The target is a GrlR family regulatory protein from Salmonella enterica.

Target sequence: MKDGIYTVVFKSNLQSVGEGIVVVNRGMIHGADIAFTIRGKITHPVMELDVHYYNQDIPSVLGMKEDYSLEMHCREREEGHYHFYGHVKGEPSLKLDAYAVYINSILK

Starting nanobody, numbered sequentially along the chain: QVQLVESGGGLVQPGGRLRLSCAASGFTGTPLLTQWYRQSPGTERELVAAILKNGGMTDYGDSVKGRFTISRDNAKTTVYLEMNSLKPEDTATYYCSAGLDYREYWGRGTQVTVSS

Co-folded model of the target and the binder:
């Protein structure tokens, strides 16, 4: 996954759809939306992403009331278009899909 | 009030084609994600196709890739599913879903039957 700024649209199996921004830089992913931050190291075949729920006024997309980790796979659908899919670590029934689209480079 | 209405289903012979429409009304903006799902009796609901608001990124279920095309009307909030080379295993109720502002909405479905 190339370094850059990405828009993300994400959907849970709990009927919730949202959007956010992530930045990929030197194998690290950092991101946020209006309720969560996400941080992790991009690893293959599975990565672990830490989610911090900072705005409790927004309902959780996965029904979680505290911070959690995601176990996610990533596949490239075409250049600059990625599909992330996985679940909450320890809760495989809580599933998340996310679609990331490259929108800009990062400054060096 | 938000509403999704599917249309275009019907009975068709194997190898035929259909175009399904998902007409959206009452949304405050273009949905972030619009999807087609299908379900046959006794089976789990299956993702058929997805289209994103923000880049024309599309995705398809493996069983329909290359035969089905999802698209959006540039001037309207209508999403289409063009179905070609239809097979008996494509027989199902097809549902449209659309999501915006941490909510997901569903249509009532349209029946597609592929039979001789």
């Amino acid at each position: 996954m190339k370094d850059g700024i990405y828009t993300v649209v994400f959907k849970s199996n709990l009927q919730s759809v949202g959007e956010g921004i992530v930045v990929v830089n030197r194998g690290m992913i950092h991101g946020a939306d209006i309720a969560f931050t996400i941080r992790g190291k991009i690893t293959h075949p599975v990565m672990e992403l830490d989610v911090h729920y900072y705005n409790q006024d927004i309902p959780s997309v996965l029904g979680m009331k505290e911070d959690y980790s995601l176990e996610m796979h990533c596949r490239e659908r075409e250049e600059g278009h990625y599909h992330f899919y996985g679940h909450v670590k320890g809760e495989p029934s809580l599933k998340l899909d996310a679609y990331a689209v490259y929108i800009n480079s990062i400054l060096k | 009030q938000v509403q999704l209405v599917e249309s275009g289903g019907g009975l068709v012979q194997p190898g035929g084609r259909l175009r399904l429409s998902c007409a959206a009304s009452g949304f405050t903006g273009t949905p972030l994600l619009t999807q087609w799902y299908r379900q046959s009796p006794g089976t789990e609901r299956e993702l058929v196709a997805a289209i994103l608001k923000n880049g024309g990124m599309t995705d398809y279920g493996d069983s329909v890739k290359g035969r089905f095309t999802i698209s959006r009307d540039n001037a309207k909030t209508t999403v289409y599913l063009e179905m070609n080379s239809l097979k008996p295993e494509d027989t199902a109720t097809y549902y449209c879903s659309a999501g915006l502002d941490y909510r997901e909405y569903w249509g009532r479905g349209t029946q597609v039957t592929v039979s001789s």

All structures and effects on binding described here come from computational prediction, and none has been measured in a laboratory.

## Candidate 1: D59->W

D59->W, in the binder's CDR2, is predicted to weaken binding relative to the starting design, our first reference. Aspartate forms a salt bridge with target R77 and rests against target Y99. Tryptophan touches both but has no charge, so the lost bridge is the likely cost.

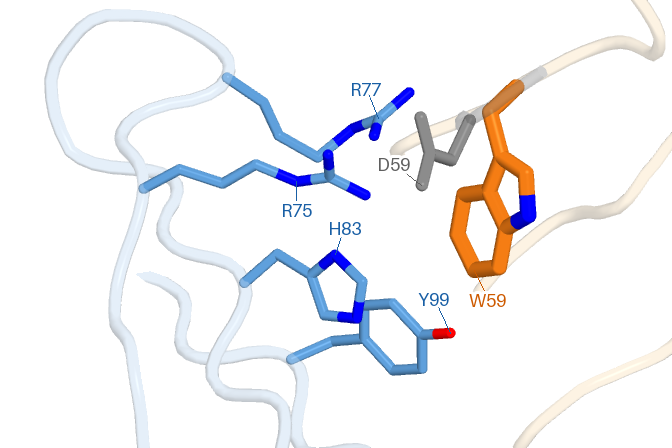
D59->W near target R75, R77, H83 and Y99, with the old side chain gray, the new one orange and target residues blue. Dashes in these pictures mark polar contacts in a single prediction; a bond that most other predictions lack is treated as absent in the text.

## Candidate 2: L32->F

With L32->F in CDR1, predicted affinity is lower. Leucine and phenylalanine both lie against target V9, V17, G18 and E19, so the contacts do not explain the loss. The rigid ring may simply fit these strands less well.

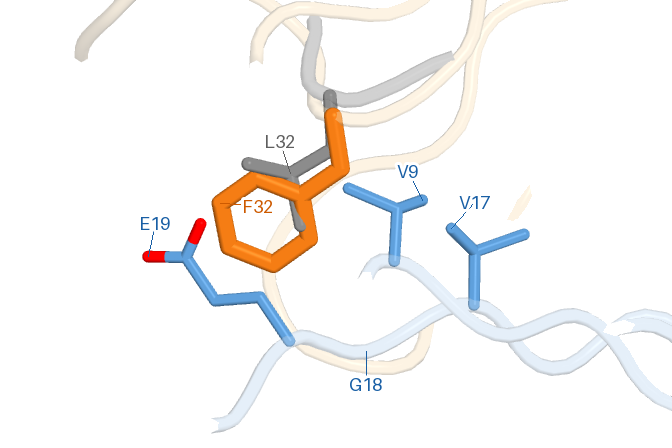
L32->F beside target V9, V17, G18 and E19.

## Candidate 3: Q35->Y and L52->N

Combining Q35->Y in CDR1 with L52->N in CDR2 is predicted to be very harmful. In the reference, Q35 hydrogen-bonds to target K11, while L52 covers target V9 and Y99. The candidate cannot be placed reliably, and either a disrupted hydrogen bond or lost hydrophobic cover could be responsible.

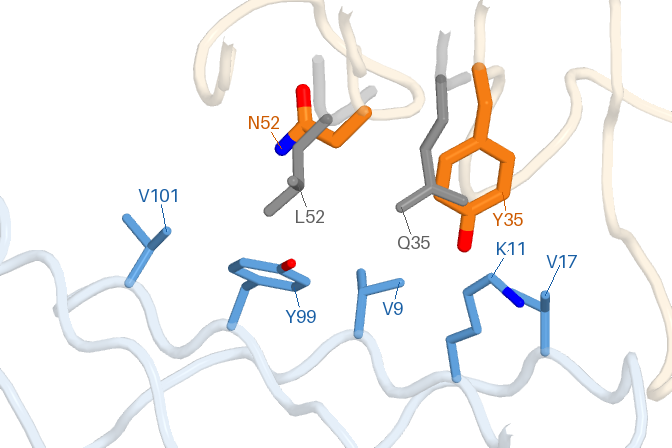
Q35->Y and L52->N with target V9, K11, V17, Y99 and V101.

## Candidate 4: N54->T and D59->M

The CDR2 pair N54->T and D59->M is predicted to bind worse. N54 hydrogen-bonds to target T7 in the reference, and methionine cannot reproduce D59's salt bridge with target R77. The new binding mode is uncertain, and the two effects cannot be separated.

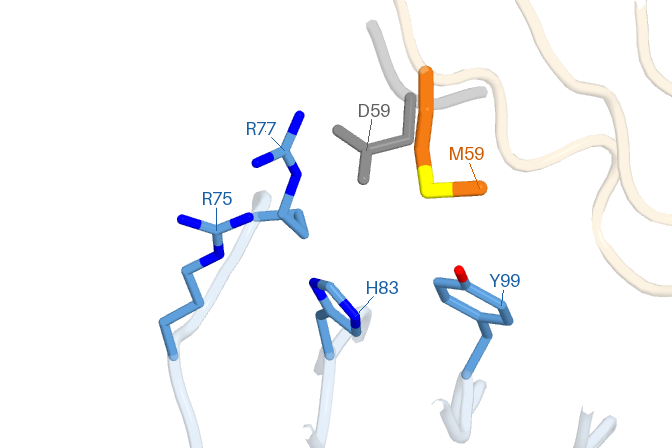
D59->M near target R75, R77, H83 and Y99.

## Candidate 5: L52->Y

L52->Y in CDR2 is predicted to be harmless, with no clear gain, so the reference stays. Tyrosine keeps leucine's contact with target Y99 but loses target V9, which binder N54 now touches. Binder L33 gains target V17, while binder M57 leaves target R77 and V101. These exchanges seem to cancel.

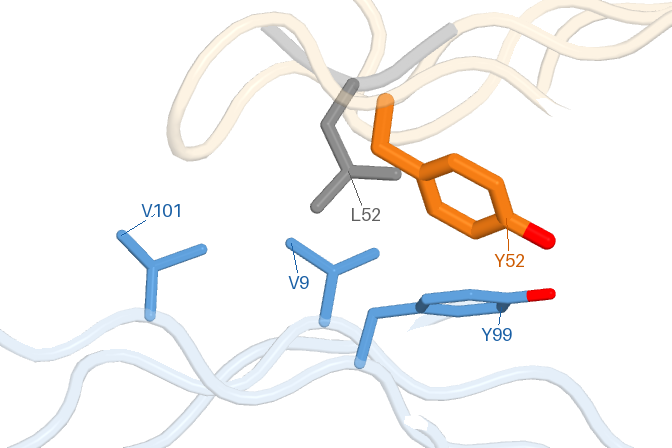
L52->Y beside target V9, Y99 and V101.

## Candidate 6: M57->Y, L100->A and Y102->R

M57->Y in CDR2, with L100->A and Y102->R in CDR3, is predicted to strengthen binding, and this candidate becomes the reference.

Y57 retains methionine's contacts with target H81, Y99 and V101, though not R77, and its ring plausibly suits this partly aromatic patch. Binder position 100 has no lasting contact before or after. R102 gives up tyrosine's packing against target G18, I34 and V61 and its hydrogen bond to target D33. It keeps the backbone pairing with target V17 and adds a hydrogen bond to the backbone of target P59. No single change can be credited.

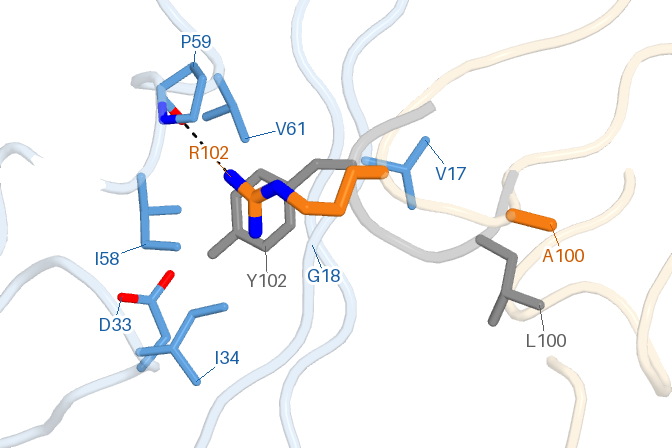
Y102->R and L100->A, with target V17, G18, D33, I34, I58, P59 and V61.

## Candidate 7: D59->Y

D59->Y in CDR2 is predicted to be harmful. Tyrosine lies against target R77 and Y99 but forfeits the salt bridge, and binder Y57 loses its own contact with target Y99. Binder D62 now pairs with target R77, apparently without making up the difference.

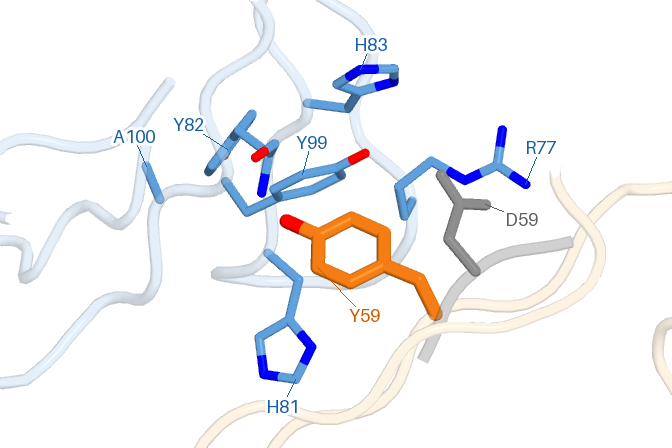
D59->Y among target R77, H81, Y82, H83, Y99 and A100.

## Candidate 8: D59->E

After D59->E, predicted affinity is about the same, and the change is not kept. The longer glutamate preserves the bridge to target R77, adds one to target R75 and touches target Y99. Set beside the aromatic replacements, this suggests that negative charge matters more here than exact length.

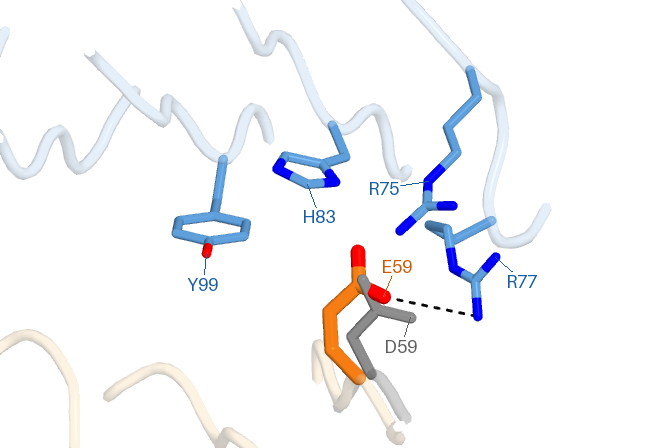
D59->E near target R75, R77, H83 and Y99.

## Candidate 9: R103->H

R103->H in CDR3 is predicted to be harmless but no improvement, leaving the reference in place. Both side chains only graze target Q15 and V17, so there is probably little to gain or lose in this swap.

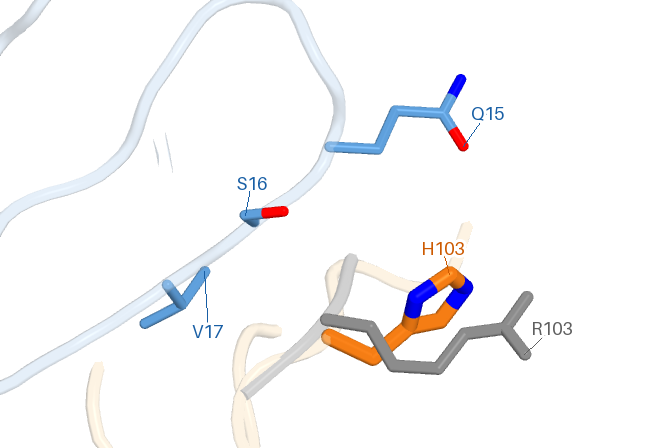
R103->H beside target Q15, S16 and V17.

## Candidate 10: Y57->W and G99->V

A candidate carrying Y57->W in CDR2 and G99->V in CDR3 is predicted to bind much worse. In the reference, Y57 sits against target H81, Y99 and V101, and binder G99 just brushes target V17. Both changes add bulk and might crowd the interface, but no dependable binding mode emerges to show this.

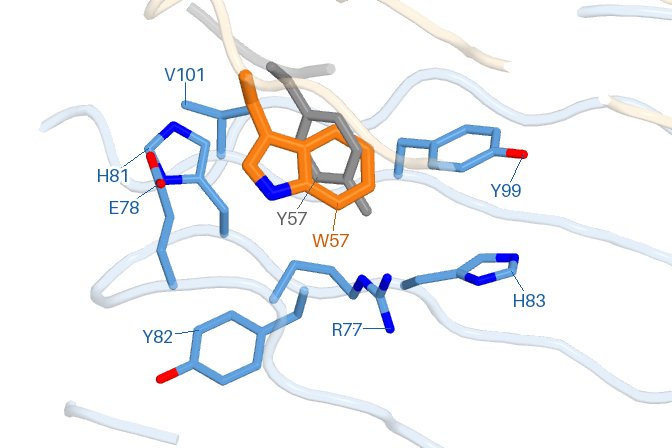
Y57->W with target R77, E78, H81, Y82, H83, Y99 and V101.

## Candidate 11: L33->N and Y57->K

Predicted affinity is far lower with L33->N in CDR1 and Y57->K in CDR2. L33 normally packs against target K11 and Y99, and Y57 also touches that target tyrosine. Polar replacements could strip its cover from both sides, although the model finds no convincing placement to confirm it.

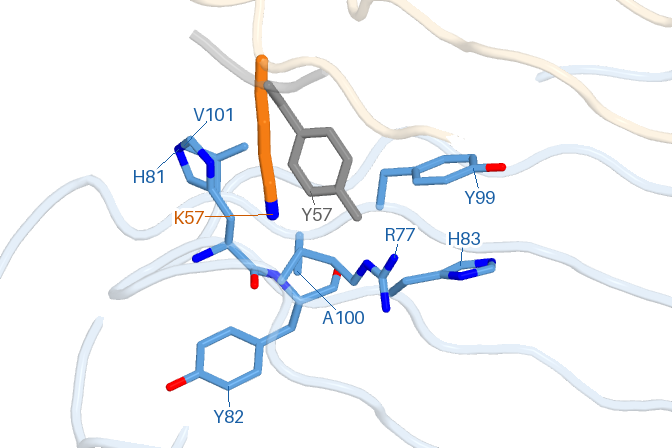
Y57->K, laid onto the earlier design's pose, near target R77, H81, Y82, H83, Y99, A100 and V101.

## Candidate 12: D59->K and R103->K

D59->K in CDR2 with R103->K in CDR3 is predicted to weaken binding. Neither lysine holds a stable contact, and the binder shifts. Binder K53 gains a salt bridge with target E19, but binder Q35 and framework Y37 lose their hydrogen bonds to target K11. The charge reversal opposite target R77 is the likelier cause, though it is not tested alone.

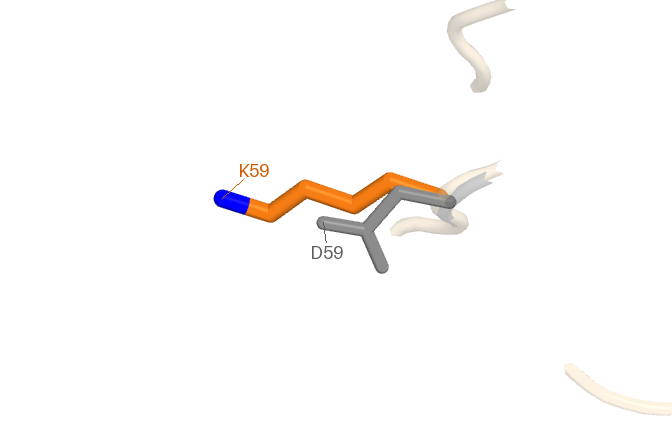
D59->K, with the old binder laid onto the new pose and no target residue close enough to draw.

## Candidate 13: L33->S

L33->S in CDR1 is predicted to be harmful. Serine loses leucine's packing against target K11 and Y99 and only skims target V17. The binder moves, and despite some new contacts, its Y37, L52 and Y57 let go of target K11, V9 and V101, respectively. Leucine's hydrophobic bulk seems to help seat the whole interface.

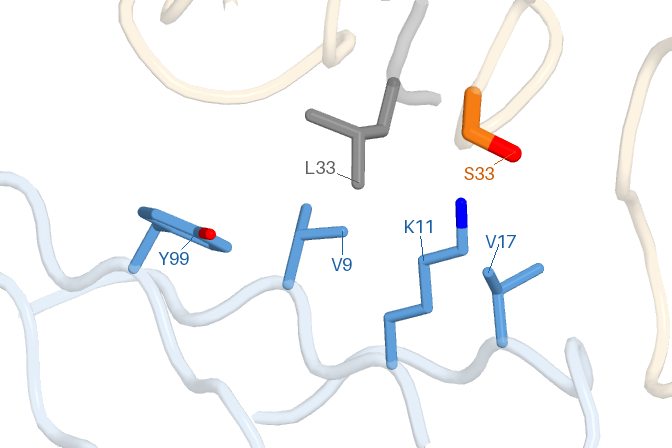
L33->S among target V9, K11, V17 and Y99.

## Candidate 14: D59->Q and G99->K

Together, D59->Q in CDR2 and G99->K in CDR3 are predicted to weaken binding greatly. Glutamine lacks the charge that pairs with target R77, and lysine puts a long, charged chain where glycine lay beside target V17. With no trustworthy structure, either remains a possible cause.

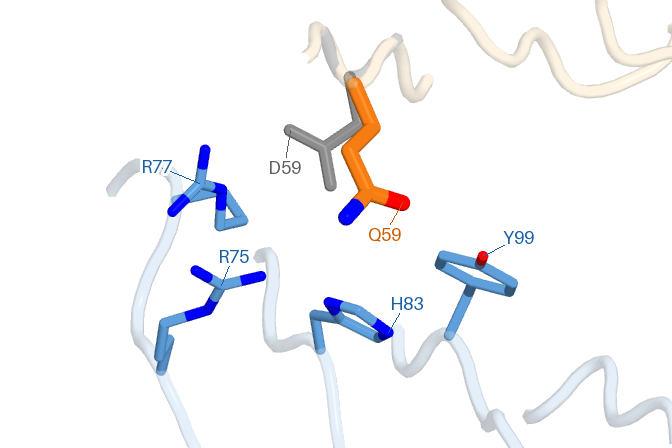
D59->Q, laid onto the earlier design's pose, near target R75, R77, H83 and Y99.

## Candidate 15: G56->K, D59->E and G99->A

G56->K and D59->E in CDR2, plus G99->A in CDR3, give lower predicted affinity. Binder position 56 loses its backbone hydrogen bond to target H81. E59 hydrogen-bonds to target H83 and no longer forms a salt bridge with target R77, while A99 settles against target V17. Since D59->E alone is tolerated, replacing one or both glycines probably contributes.

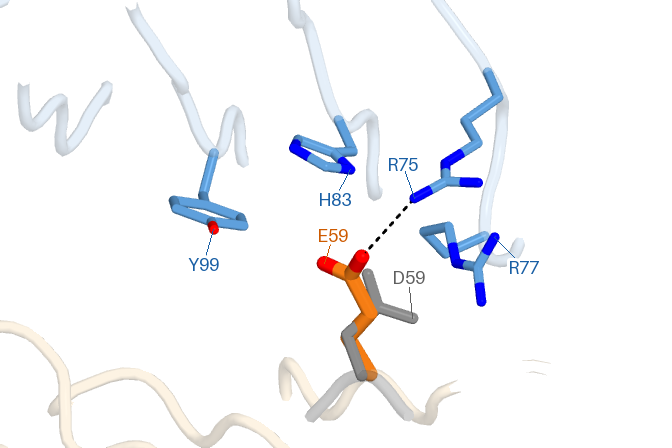
D59->E near target R75, R77, H83 and Y99.

## Candidate 16: N54->R

N54->R in CDR2 is predicted to be helpful, and it joins the reference. Asparagine has no persistent target contact by this stage, whereas arginine reaches target E19 and forms a salt bridge. Binder G55 also gains a backbone hydrogen bond to target H81. The new charge pair is the most direct explanation.

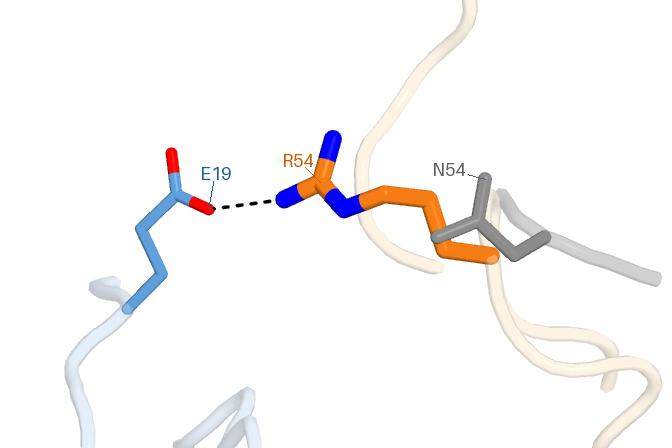
N54->R with target E19.

## Candidate 17: T30->I and K53->N

With T30->I in CDR1 and K53->N in CDR2, the design is predicted to bind better, and both changes are carried forward. Neither position holds a steady target contact before or after. Binder R54, however, now hydrogen-bonds to target T7 and lies along target T7 and V9. One or both changes may therefore act indirectly, by helping to position the loop.

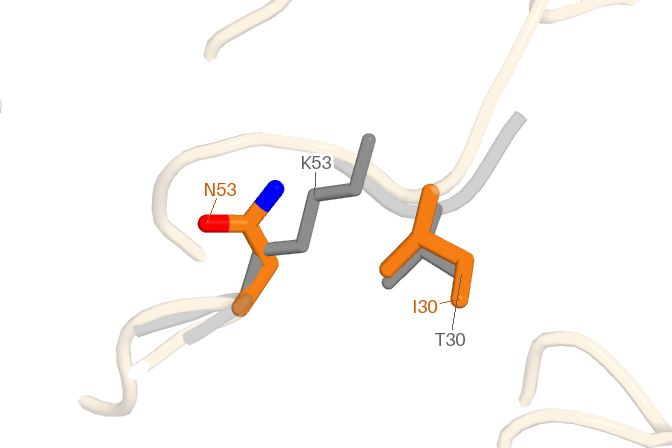
T30->I and K53->N, with no target residue close enough to draw.

## Candidate 18: R54->Y and R103->K

R54->Y in CDR2 with R103->K in CDR3 is predicted to bind far worse. Tyrosine keeps the contacts with target T7 and V9 and adds target V101, but loses the salt bridge with target E19. Binder position 103 remains peripheral. The lost bridge is the likely cause, though the changes are not separated.

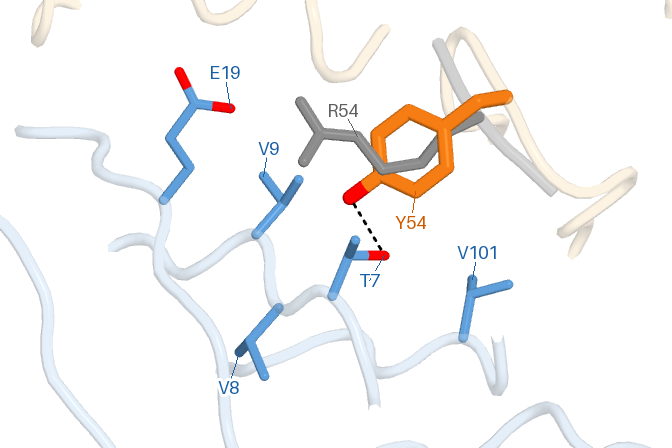
R54->Y beside target T7, V8, V9, E19 and V101.

## What the predictions favor

The best design is candidate 17, which carries T30->I, K53->N, N54->R, M57->Y, L100->A and Y102->R. Its predicted affinity is far higher than the starting design's, and its interface is modelled with moderate confidence.

Final sequence: QVQLVESGGGLVQPGGRLRLSCAASGFTGIPLLTQWYRQSPGTERELVAAILNRGGYTDYGDSVKGRFTISRDNAKTTVYLEMNSLKPEDTATYYCSAGADRREYWGRGTQVTVSS

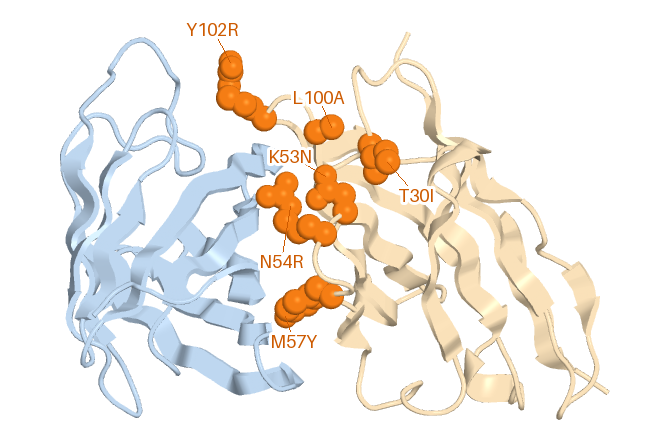
The final complex, with the target pale blue, the binder pale orange and side chains that differ from the start as orange spheres.

The predictions favor a binder that covers the target's strands with hydrophobic side chains and matches the nearby charges. Binder L32, L33 and L52 cover target V9, K11 and Y99, while binder Y57 lies against target H81, Y99 and V101. The clearest charge preferences are arginine at binder position 54, facing target E19, and aspartate or glutamate at 59, facing target R77.

The favored design also surrounds target K11 with hydrogen bonds from binder Q35 and Y37 and a salt bridge from binder E104. In CDR3, the backbones of R102 and E104 pair with target V17 and Q15.

In the binder, the predictions argue against phenylalanine at 32, a small polar residue at 33, and giving up the charge at 54 or 59 in exchange for more packing. Glycines 56 and 99 are best kept too, although their replacements are only tested alongside other changes.